The target is a DUF7734 domain-containing protein from the Terrabacteria group, and the sequence here may be a single domain of it. The site combines a face of β-strands with neighbouring loops, one of them rich in proline. The binder is a nanobody of 121 residues.

Target sequence: MAITLSAGQRLEKYTQKCPQEVLLVTAEIDQELDEITIFKGFSSSLTRPTAFDPDVPILPESGKIIKIDRIKSPLNPENPDYIEQGLTWETIQPLLDSVGV

Starting binder: QLQLVESGGGLVQPGGSLRLSCAASGFTILEYFMAWVRQPHGKGLEYIATIWPGVDETWYSDSVKGRFTISRDNAKNTLYLQMNSLKPEDTAMYYCARLRLRGGLLEIEYKGQGTQVTVSS

Structure prediction before any mutation:
Amino acid sequence: MAITLSAGQRLEKYTQKCPQEVLLVTAEIDQELDEITIFKGFSSSLTRPTAFDPDVPILPESGKIIKIDRIKSPLNPENPDYIEQGLTWETIQPLLDSVGV
Amino acid sequence: QLQLVESGGGLVQPGGSLRLSCAASGFTILEYFMAWVRQPHGKGLEYIATIWPGVDETWYSDSVKGRFTISRDNAKNTLYLQMNSLKPEDTAMYYCARLRLRGGLLEIEYKGQGTQVTVSS
């Protein structure tokens, strides 16, 4: 069975390959902004109740990615160490391609 | 109803150890950034340790790194802080907190009532 990976699944795989990085994704979901953290293959929503279900990604396919920021782990609660800010889905593609996701 | 209940504080001599517990109800701690924060008498809150949702990634402030260990037991929905080599400057009210990431910063969303730790001779 061929399954098309969602943007969220591709980003999760990226953080599995690059475990020193946290992705902070700002997305529009149902006309509301949400911030989703992705780290070591795990996604967590900060503005919606998180239901852990391995078959349902936290970032739904209907979500529109507004911004992706790359942060170096470990996350300092008061001073994040950003690697890169303001990526779009289009501008992150070379990075995802470079690690085979 | 969300609830965070800290316990395990007390009076201890310098160099001693304590283990704090935080029982959480109304939500699953594995799904959230969780933290221990402390407030010395008459001073502001200080983040001392955090743990990531979903993974065992942690951060420690320089004031406690190497002496304190944050952990969780997901089956008991309980957060822990193992405190070793305690110093008088560790005297404070210790709070368990659920955090949220907003604009790249971790903010306290909920905080318990606290448990007092007093380190003195």
């Amino acid at each position: 069975m061929a399954i098309t990976l969602s943007a969220g699944q591709r980003l999760e795989k990226y953080t599995q390959k690059c475990p020193q990085e946290v992705l902070l994704v700002t997305a529009e979901i149902d006309q509301e902004l949400d911030e989703i953290t992705i780290f070591k293959g795990f996604s967590s929503s900060l503005t919606r109740p998180t239901a852990f279900d391995p078959d349902v990604p936290i970032l739904p396919e209907s979500g529109k990615i507004i911004k992706i920021d790359r942060i170096k782990s470990p996350l300092n609660p008061e001073n994040p160490d950003y690697i890169e800010q303001g990526l779009t889905w289009e501008t992150i593609q070379p990075l995802l391609d470079s690690v085979g996701v | 109803q969300l609830q965070l209940v800290e316990s395990g504080g007390g009076l201890v001599q310098p160099g001693g150890s304590l283990r704090l517990s935080c029982a959480a109800s109304g939500f699953t701690i594995l799904e959230y950034f969780m933290a221990w924060v402390r407030q010395p008498h008459g001073k502001g809150l200080e983040y001392i340790a955090t743990i990531w949702p979903g993974v065992d990634e942690t951060w420690y402030s320089d004031s406690v790194k190497g002496r304190f260990t944050i952990s969780r037991d997901n089956a008991k929905n309980t957060l822990y802080l193992q405190m070793n080599s305690l110093k008088p400057e560790d005297t404070a009210m210790y709070y368990c907190a659920r955090l949220r990431l907003r604009g790249g910063l971790l903010e306290i969303e909920y905080k318990g009532q606290g448990t007092q730790v007093t380190v003195s001779s």

Numbering runs sequentially along each chain, with no antibody scheme. The target's strands present Val22, Leu24, Glu35, Thr37, Phe39 and Ser44, while its loops supply Lys40, Leu46, Thr50 and the proline-rich stretch from Ser73 to Tyr82. Every structure and every effect on binding described here is a computer prediction, and none comes from a laboratory test. Each step edits the reference, the best design so far, and is judged against it.

In the starting binder, Trp59 rests against the target's Leu75, Asn76 and Pro77. Which way does binding move with W59I? Downward, in the prediction. The variant cannot be placed reliably on the target, so its contacts are unknown. Isoleucine probably cannot replace the broad, flat surface that tryptophan offers this loop.

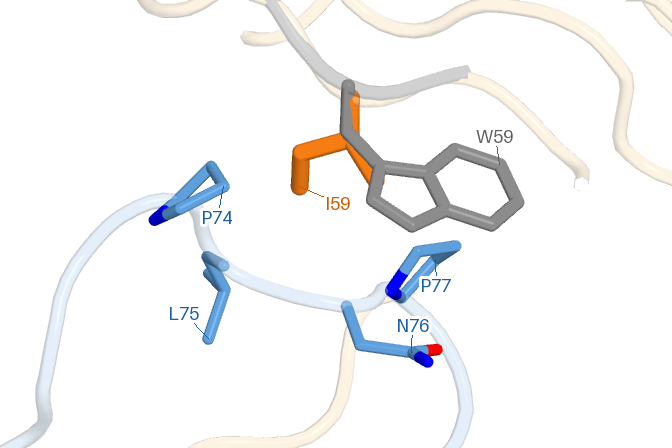
W59I laid onto the earlier design's pose, with the old side chain in gray, the new one in orange and the target's Pro74, Leu75, Asn76 and Pro77 in blue. Here and below, any dashes link polar atoms that lie close in one sampled model; the discussion ignores those that don't recur across predictions.

The binder's Trp52 sits on a hydrophobic patch formed by the target's Val22, Phe39 and Leu75. How does W52F alter the interaction? The predicted interaction is enhanced, and this variant becomes the reference. Phenylalanine touches the same residues, so the smaller ring may simply fit the patch more comfortably.

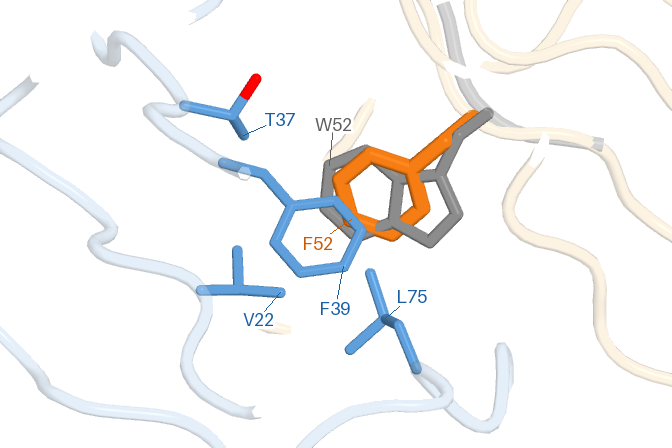
W52F with the target's Val22, Thr37, Phe39 and Leu75.

With the binder's Phe52 now covering that patch, does an F52T variant bind more tightly than the reference? No, predicted binding is far weaker, and no dependable pose emerges. Threonine is short and partly polar, and it likely leaves bare much of the surface that either aromatic ring covers.

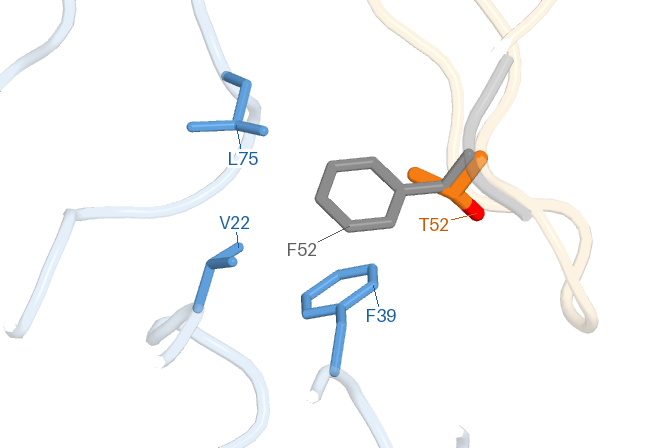
F52T with the target's Val22, Phe39 and Leu75.

The binder's Thr58 only grazes the target's Pro74. In which direction does T58Q move binding? Upward, as computed, and the edit is carried forward. Gln58 makes no more than a glancing contact either, but the binder's Thr50 now meets the target's Pro77. The benefit may be indirect, through a small change in how the binder sits against the loop.

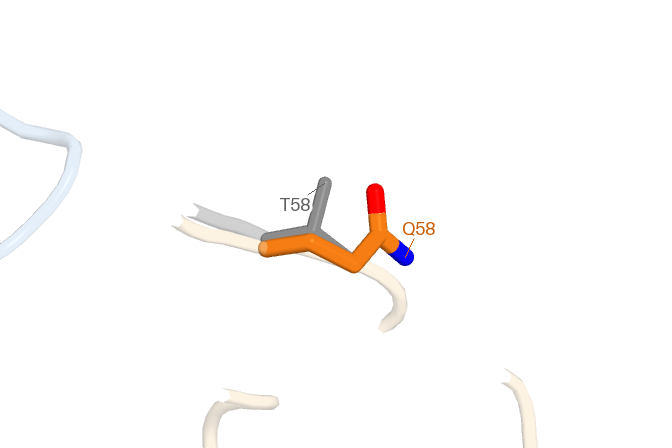
T58Q, with no target residue near enough to be drawn.

The binder's Tyr32 has no lasting contact with the target. What does Y32E do to the interaction? The modelled interaction is diminished. Glu32 finds no steady partner either, so the contacts do not explain the loss.

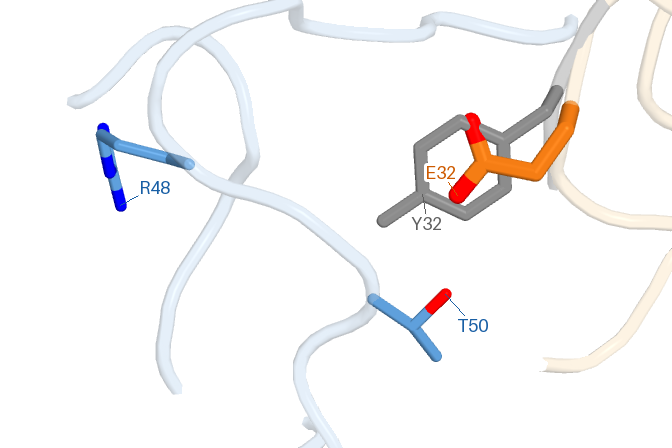
Y32E with the target's Arg48 and Thr50.

In the reference, the binder's Trp59 lies along the target loop from Pro74 through Pro77. Does W59G give tighter binding? No, it is predicted to be much weaker, with no trustworthy placement of the binder. Glycine removes the side chain altogether, which supports the idea that this loop needs the tryptophan's surface.

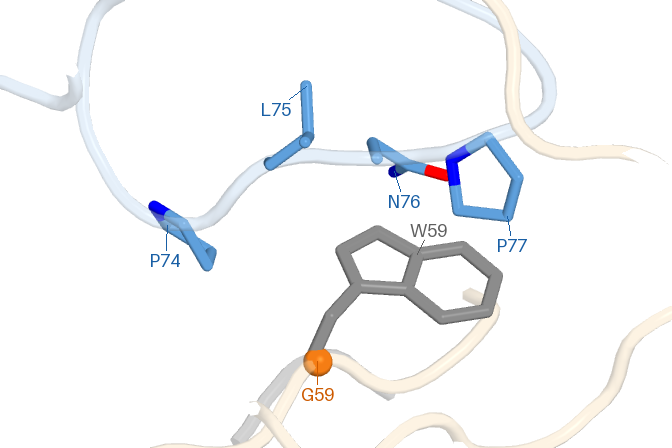
W59G with the target's Pro74, Leu75, Asn76 and Pro77.

The binder's Phe33 touches the target's Thr37 and Leu75. Where does binding go with F33W? Down, according to the prediction. Trp33 keeps Leu75 but loses Thr37, which suggests that the larger ring cannot settle in the same way. A bigger side chain need not reach more of the target.

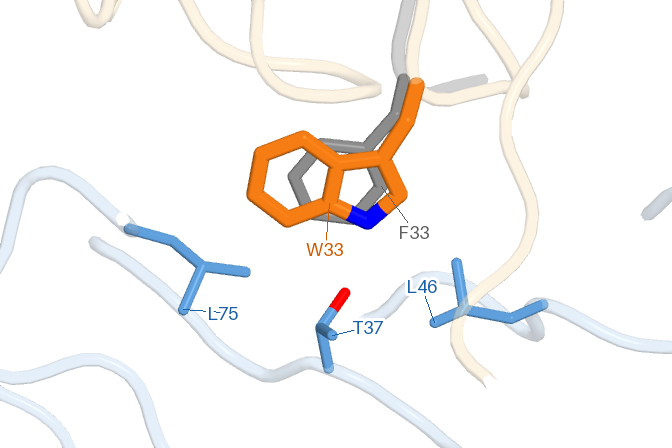
F33W with the target's Thr37, Leu46 and Leu75.

This step edits the binder's Phe33 again, along with its Leu106, which leans on the target's Leu75 and Pro77 and shares a backbone hydrogen bond with Pro77. How do F33L and L106V together alter the interaction? They are predicted to diminish it. Leu33 retains only Leu75, Val106 retains only its packing against Pro77, and the binder's Leu105 leaves the target's Glu78 and Pro80. New contacts do not compensate: binder Val55 with target Lys40, binder Leu101 with target Leu75, and a hydrogen bond from the backbone of binder Gly104 to target Tyr82. The binder's long CDR3 loop seems to shift, though neither edit can be blamed alone.

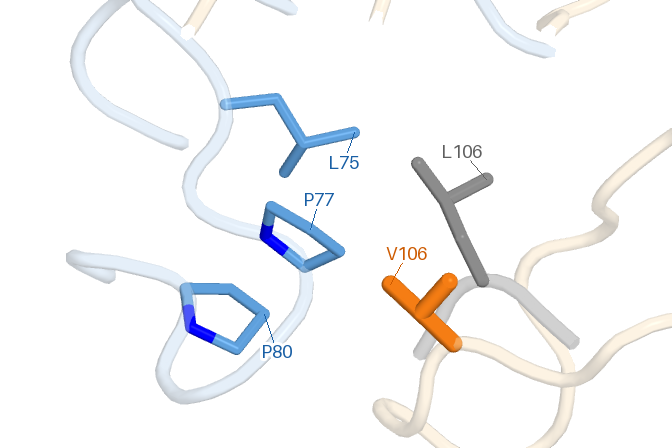
L106V with the target's Leu75, Pro77 and Pro80.

The binder's Val55 lies against the target's Phe39. Does the V55I variant hold on more tightly? No, computed binding is weaker, although Ile55 keeps Phe39 and also reaches the target's Lys40. The contacts give no clear reason. Perhaps the extra carbon crowds the lysine, which is the salt bridge partner of the binder's Glu57.

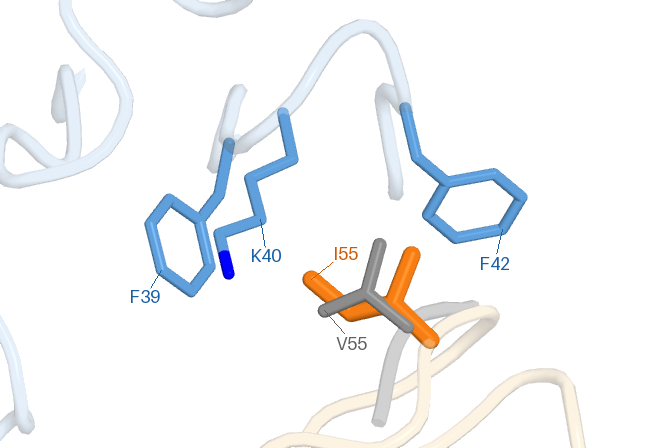
V55I with the target's Phe39, Lys40 and Phe42.

Besides pairing with Lys40, the binder's Glu57 touches the target's Phe39, while binder Gly104 brushes the target's Leu24, Glu35, Pro80 and Tyr82. Which way does binding move with E57L and G104T? Steeply downward in the prediction, and the pose becomes uncertain. Leucine cannot form a salt bridge, and threonine adds bulk where there may be room only for glycine. Either or both could be responsible.

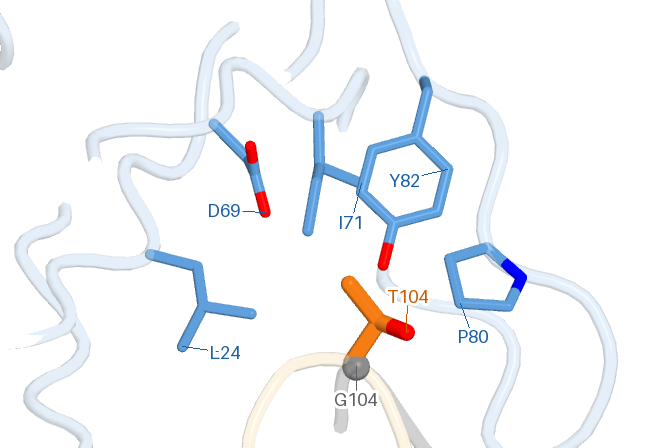
G104T laid onto the earlier design's pose, with the target's Leu24, Asp69, Ile71, Pro80 and Tyr82.

The binder's Arg100 rests on the target's Leu46. How does R100K change the interaction? It leaves the predicted interaction essentially unaltered. Lys100 keeps the positive charge but only skims Leu46, so close packing there probably contributes little. The reference keeps its arginine.

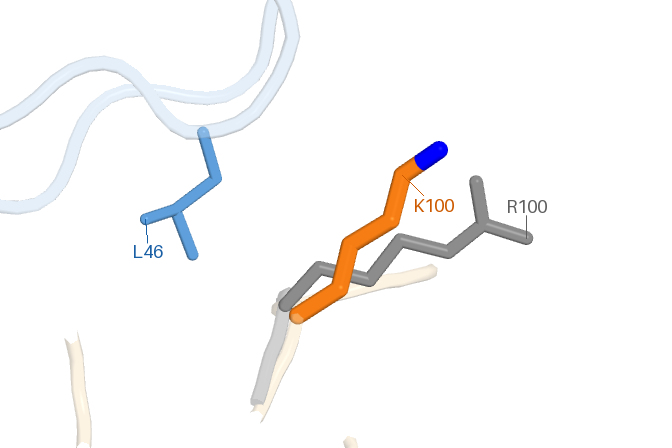
R100K with the target's Leu46.

Next to the lightly engaged Gly104, the binder's Leu105 lies against the target's Glu78 and Pro80. Does a variant with G104Y and L105M bind more tightly? No, binding is expected to be far weaker, and no reliable pose is found. Both variants that replace Gly104 fare badly, as they would if the loop needed glycine's small size or backbone freedom, but each carries a second edit that clouds the inference.

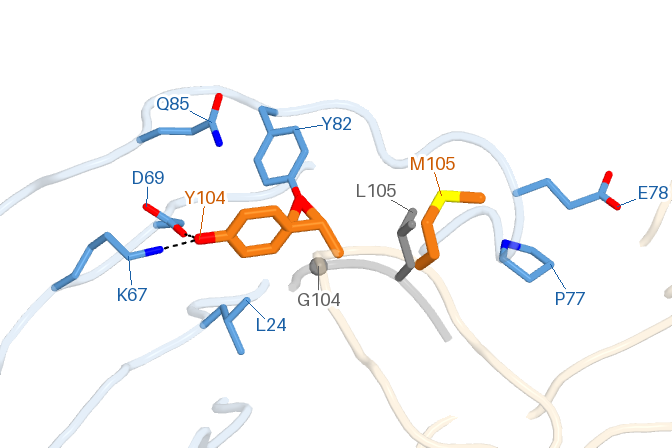
G104Y and L105M with the target's Leu24, Lys67, Asp69, Pro77, Glu78, Tyr82 and Gln85.

The reference still sets its Phe33 against the target's Thr37 and Leu75. In which direction does F33S take binding? Far downward, as modelled, with no well-defined pose. A small polar serine presumably leaves a gap at the hydrophobic patch. Since tryptophan also falls short, phenylalanine appears well matched to the space.

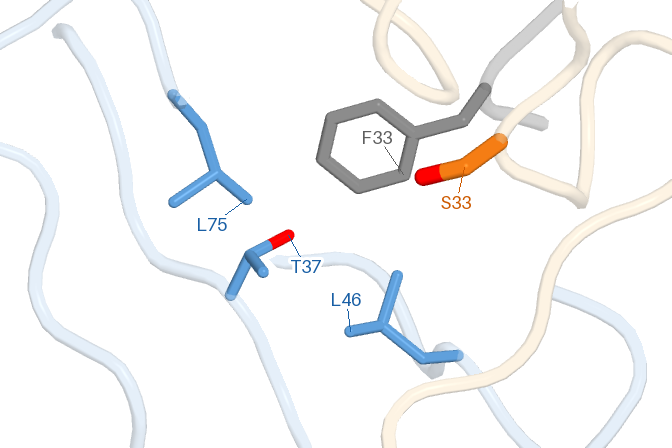
F33S with the target's Thr37, Leu46 and Leu75.

The binder's Leu106 contacts the target's Leu75 and Pro77 and makes the backbone hydrogen bond to Pro77. What does L106I alone do to the interaction? The computed interaction is diminished. Ile106 touches both residues, but the hydrogen bond disappears. Binder Leu105 also loses the target's Glu78 and Pro80, and binder Phe33 loses the target's Thr37. Much of this echoes the variant containing L106V. Isoleucine and valine both branch right beside the backbone, which may disturb how this stretch lines up with the target loop.

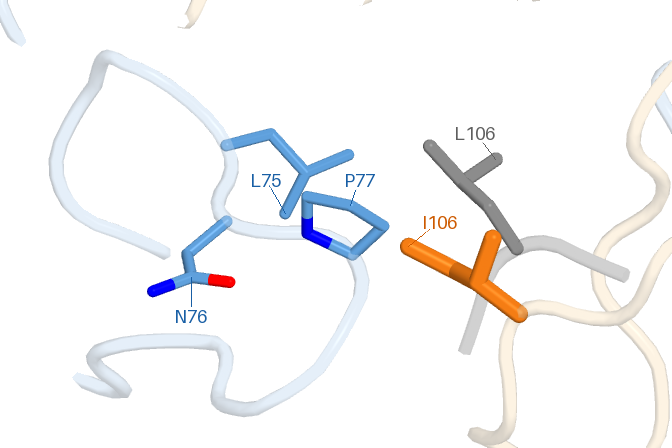
L106I with the target's Leu75, Asn76 and Pro77.

The binder's Pro53 touches the target's Ser44, whereas its Glu109 has no regular partner on the target. Do P53R and I at position 109, the edit E109I, together give tighter binding? Yes, the variant is predicted to bind more tightly, and both edits enter the reference. Arg53 stays against Ser44 and forms hydrogen bonds with it and with the target's Thr50. Binder Leu101 gains the target's Leu75 as binder Leu106 loses it, and binder Phe33 loses the target's Thr37. A long hydrogen bond donor plausibly suits this polar edge, but its share cannot be separated from that of E109I.

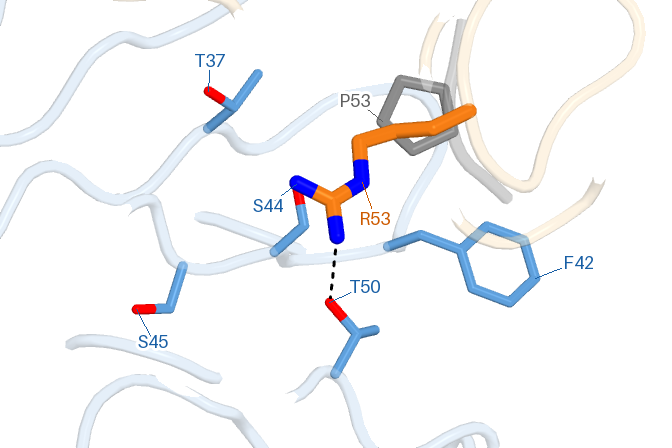
P53R with the target's Thr37, Phe42, Ser44, Ser45 and Thr50.

In the new reference, the binder's Trp59 still spans the target's Pro74 through Pro77. Which way does W59Y move binding? Sharply downward, by prediction, and the binder has no convincing placement. Aromatic character is evidently not enough. With isoleucine, glycine and tyrosine all losing ground, the loop seems to favor the particular shape of tryptophan's double ring.

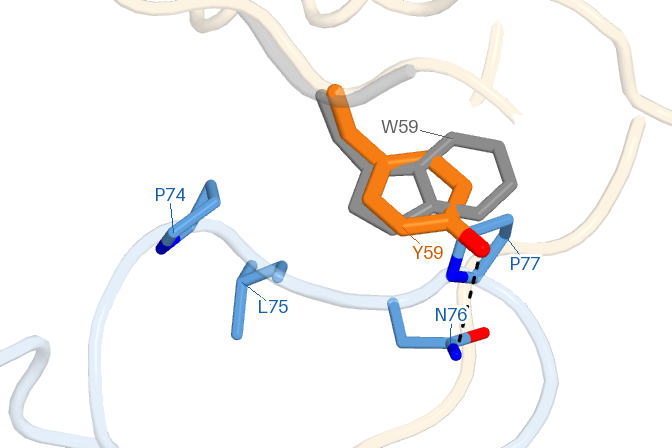
W59Y with the target's Pro74, Leu75, Asn76 and Pro77.

The binder's Leu105 remains on the target's Glu78 and Pro80. How does L105I affect the interaction? The modelled interaction is about the same, and leucine stays in the reference. Ile105 keeps both contacts, so this position appears to tolerate the branching that its neighbour at 106 does not.

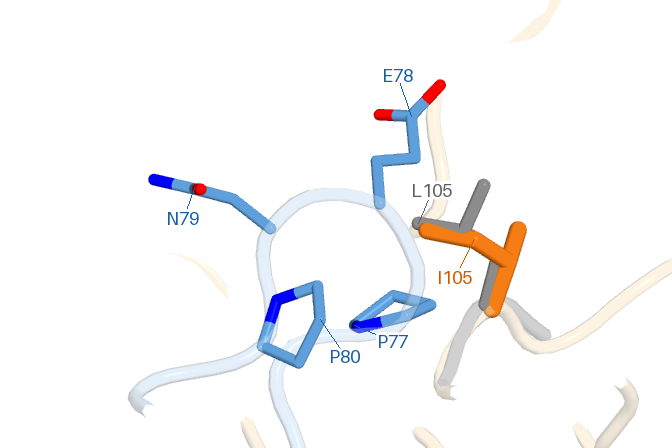
L105I with the target's Pro77, Glu78, Asn79 and Pro80.

The binder's Arg53 hydrogen bonds to the target's Ser44 and Thr50, and its Gln58 just reaches the target's Pro74. Does a variant with R53N and Q58L bind more tightly? No, predicted binding is much weaker, and the pose is too uncertain to read. Asparagine may be too short to make arginine's hydrogen bonds, and leucine may undo the indirect benefit of glutamine. This step cannot tell the two apart.

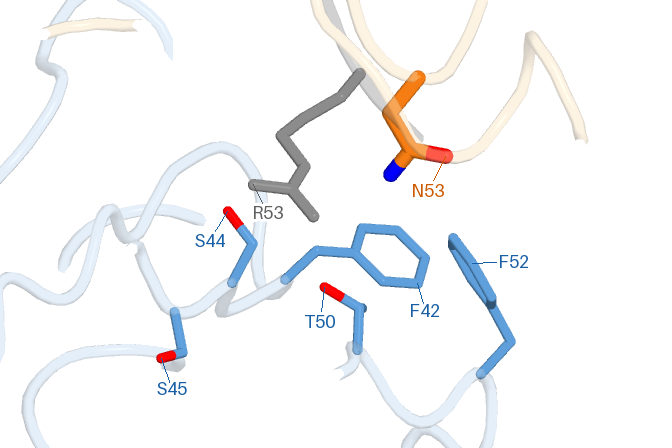
R53N laid onto the earlier design's pose, with the target's Phe42, Ser44, Ser45, Thr50 and Phe52.

The binder's Phe52 now touches the target's Val22, Thr37, Phe39 and Leu75. Where does binding go when F52T is tried on this reference? Far downward again, in the prediction. Thr52 keeps only Phe39, and binder Arg53 loses its hydrogen bond to the target's Thr50. Binder Val55 picks up the target's Lys40, and binder Glu57 gains a hydrogen bond to the target's Ser73 and a contact with its Pro74. These gains apparently cannot replace a ring on the hydrophobic patch.

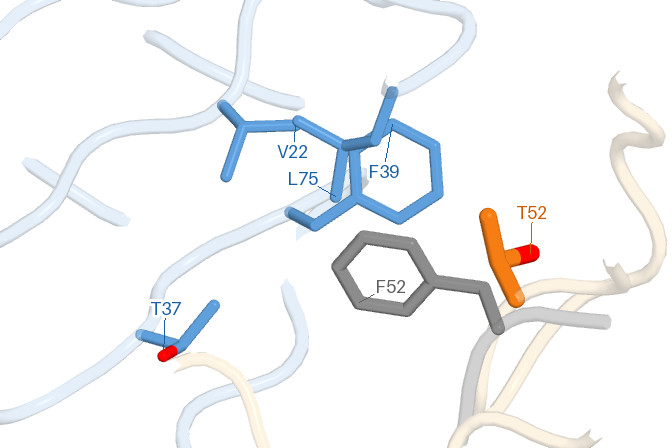
F52T with the target's Val22, Thr37, Phe39 and Leu75.

The best design overall carries W52F, P53R, T58Q and E109I. It is predicted to bind far better than the starting binder, with moderate confidence in the modelled interface.

Final binder: QLQLVESGGGLVQPGGSLRLSCAASGFTILEYFMAWVRQPHGKGLEYIATIFRGVDEQWYSDSVKGRFTISRDNAKNTLYLQMNSLKPEDTAMYYCARLRLRGGLLEIIYKGQGTQVTVSS

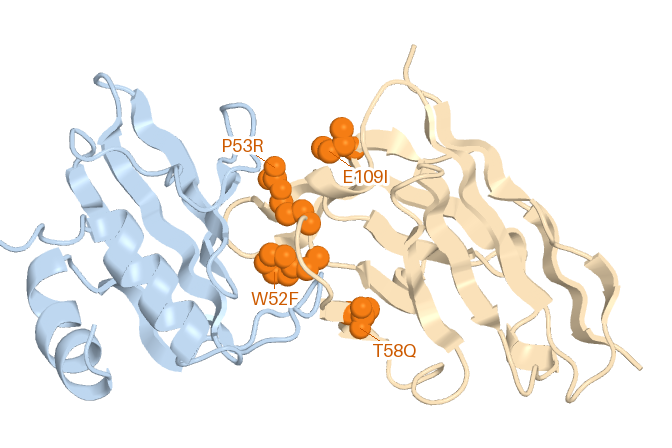
The whole final complex, with the target in pale blue, the binder in pale orange and the side chains that differ from the start as orange spheres.

What, then, does this target want from a binder? The predictions favor two aromatic anchors: phenylalanine at binder position 52, on the target's Val22, Thr37, Phe39 and Leu75, and tryptophan at 59, along the target's Pro74 through Pro77. Nearby they prefer valine to isoleucine at binder position 55, and phenylalanine at 33, although the latter is tested only in an earlier reference and is not among the final design's main contacts.

Around that core, the favored design sets Arg53 against the target's Ser44 and Thr50, pairs Glu57 with the target's Lys40 and keeps glycine at 104, though the evidence for each comes from paired edits. Its Gln58 seems to help indirectly. In CDR3, the backbones of Gly103 and Leu106 hydrogen bond to the target's Glu35 and Pro77 respectively, while Leu101 and Leu105 add hydrophobic packing. Lysine at binder position 100 and isoleucine at 105 are tolerated without gain.

The predictions disfavor replacing the binder's Trp59, putting small polar residues or tryptophan at 33 or 52, introducing β-branching at 106 and, less certainly, adding a side chain at 104. On this surface, they appear to reward a side chain's fit more than its bulk.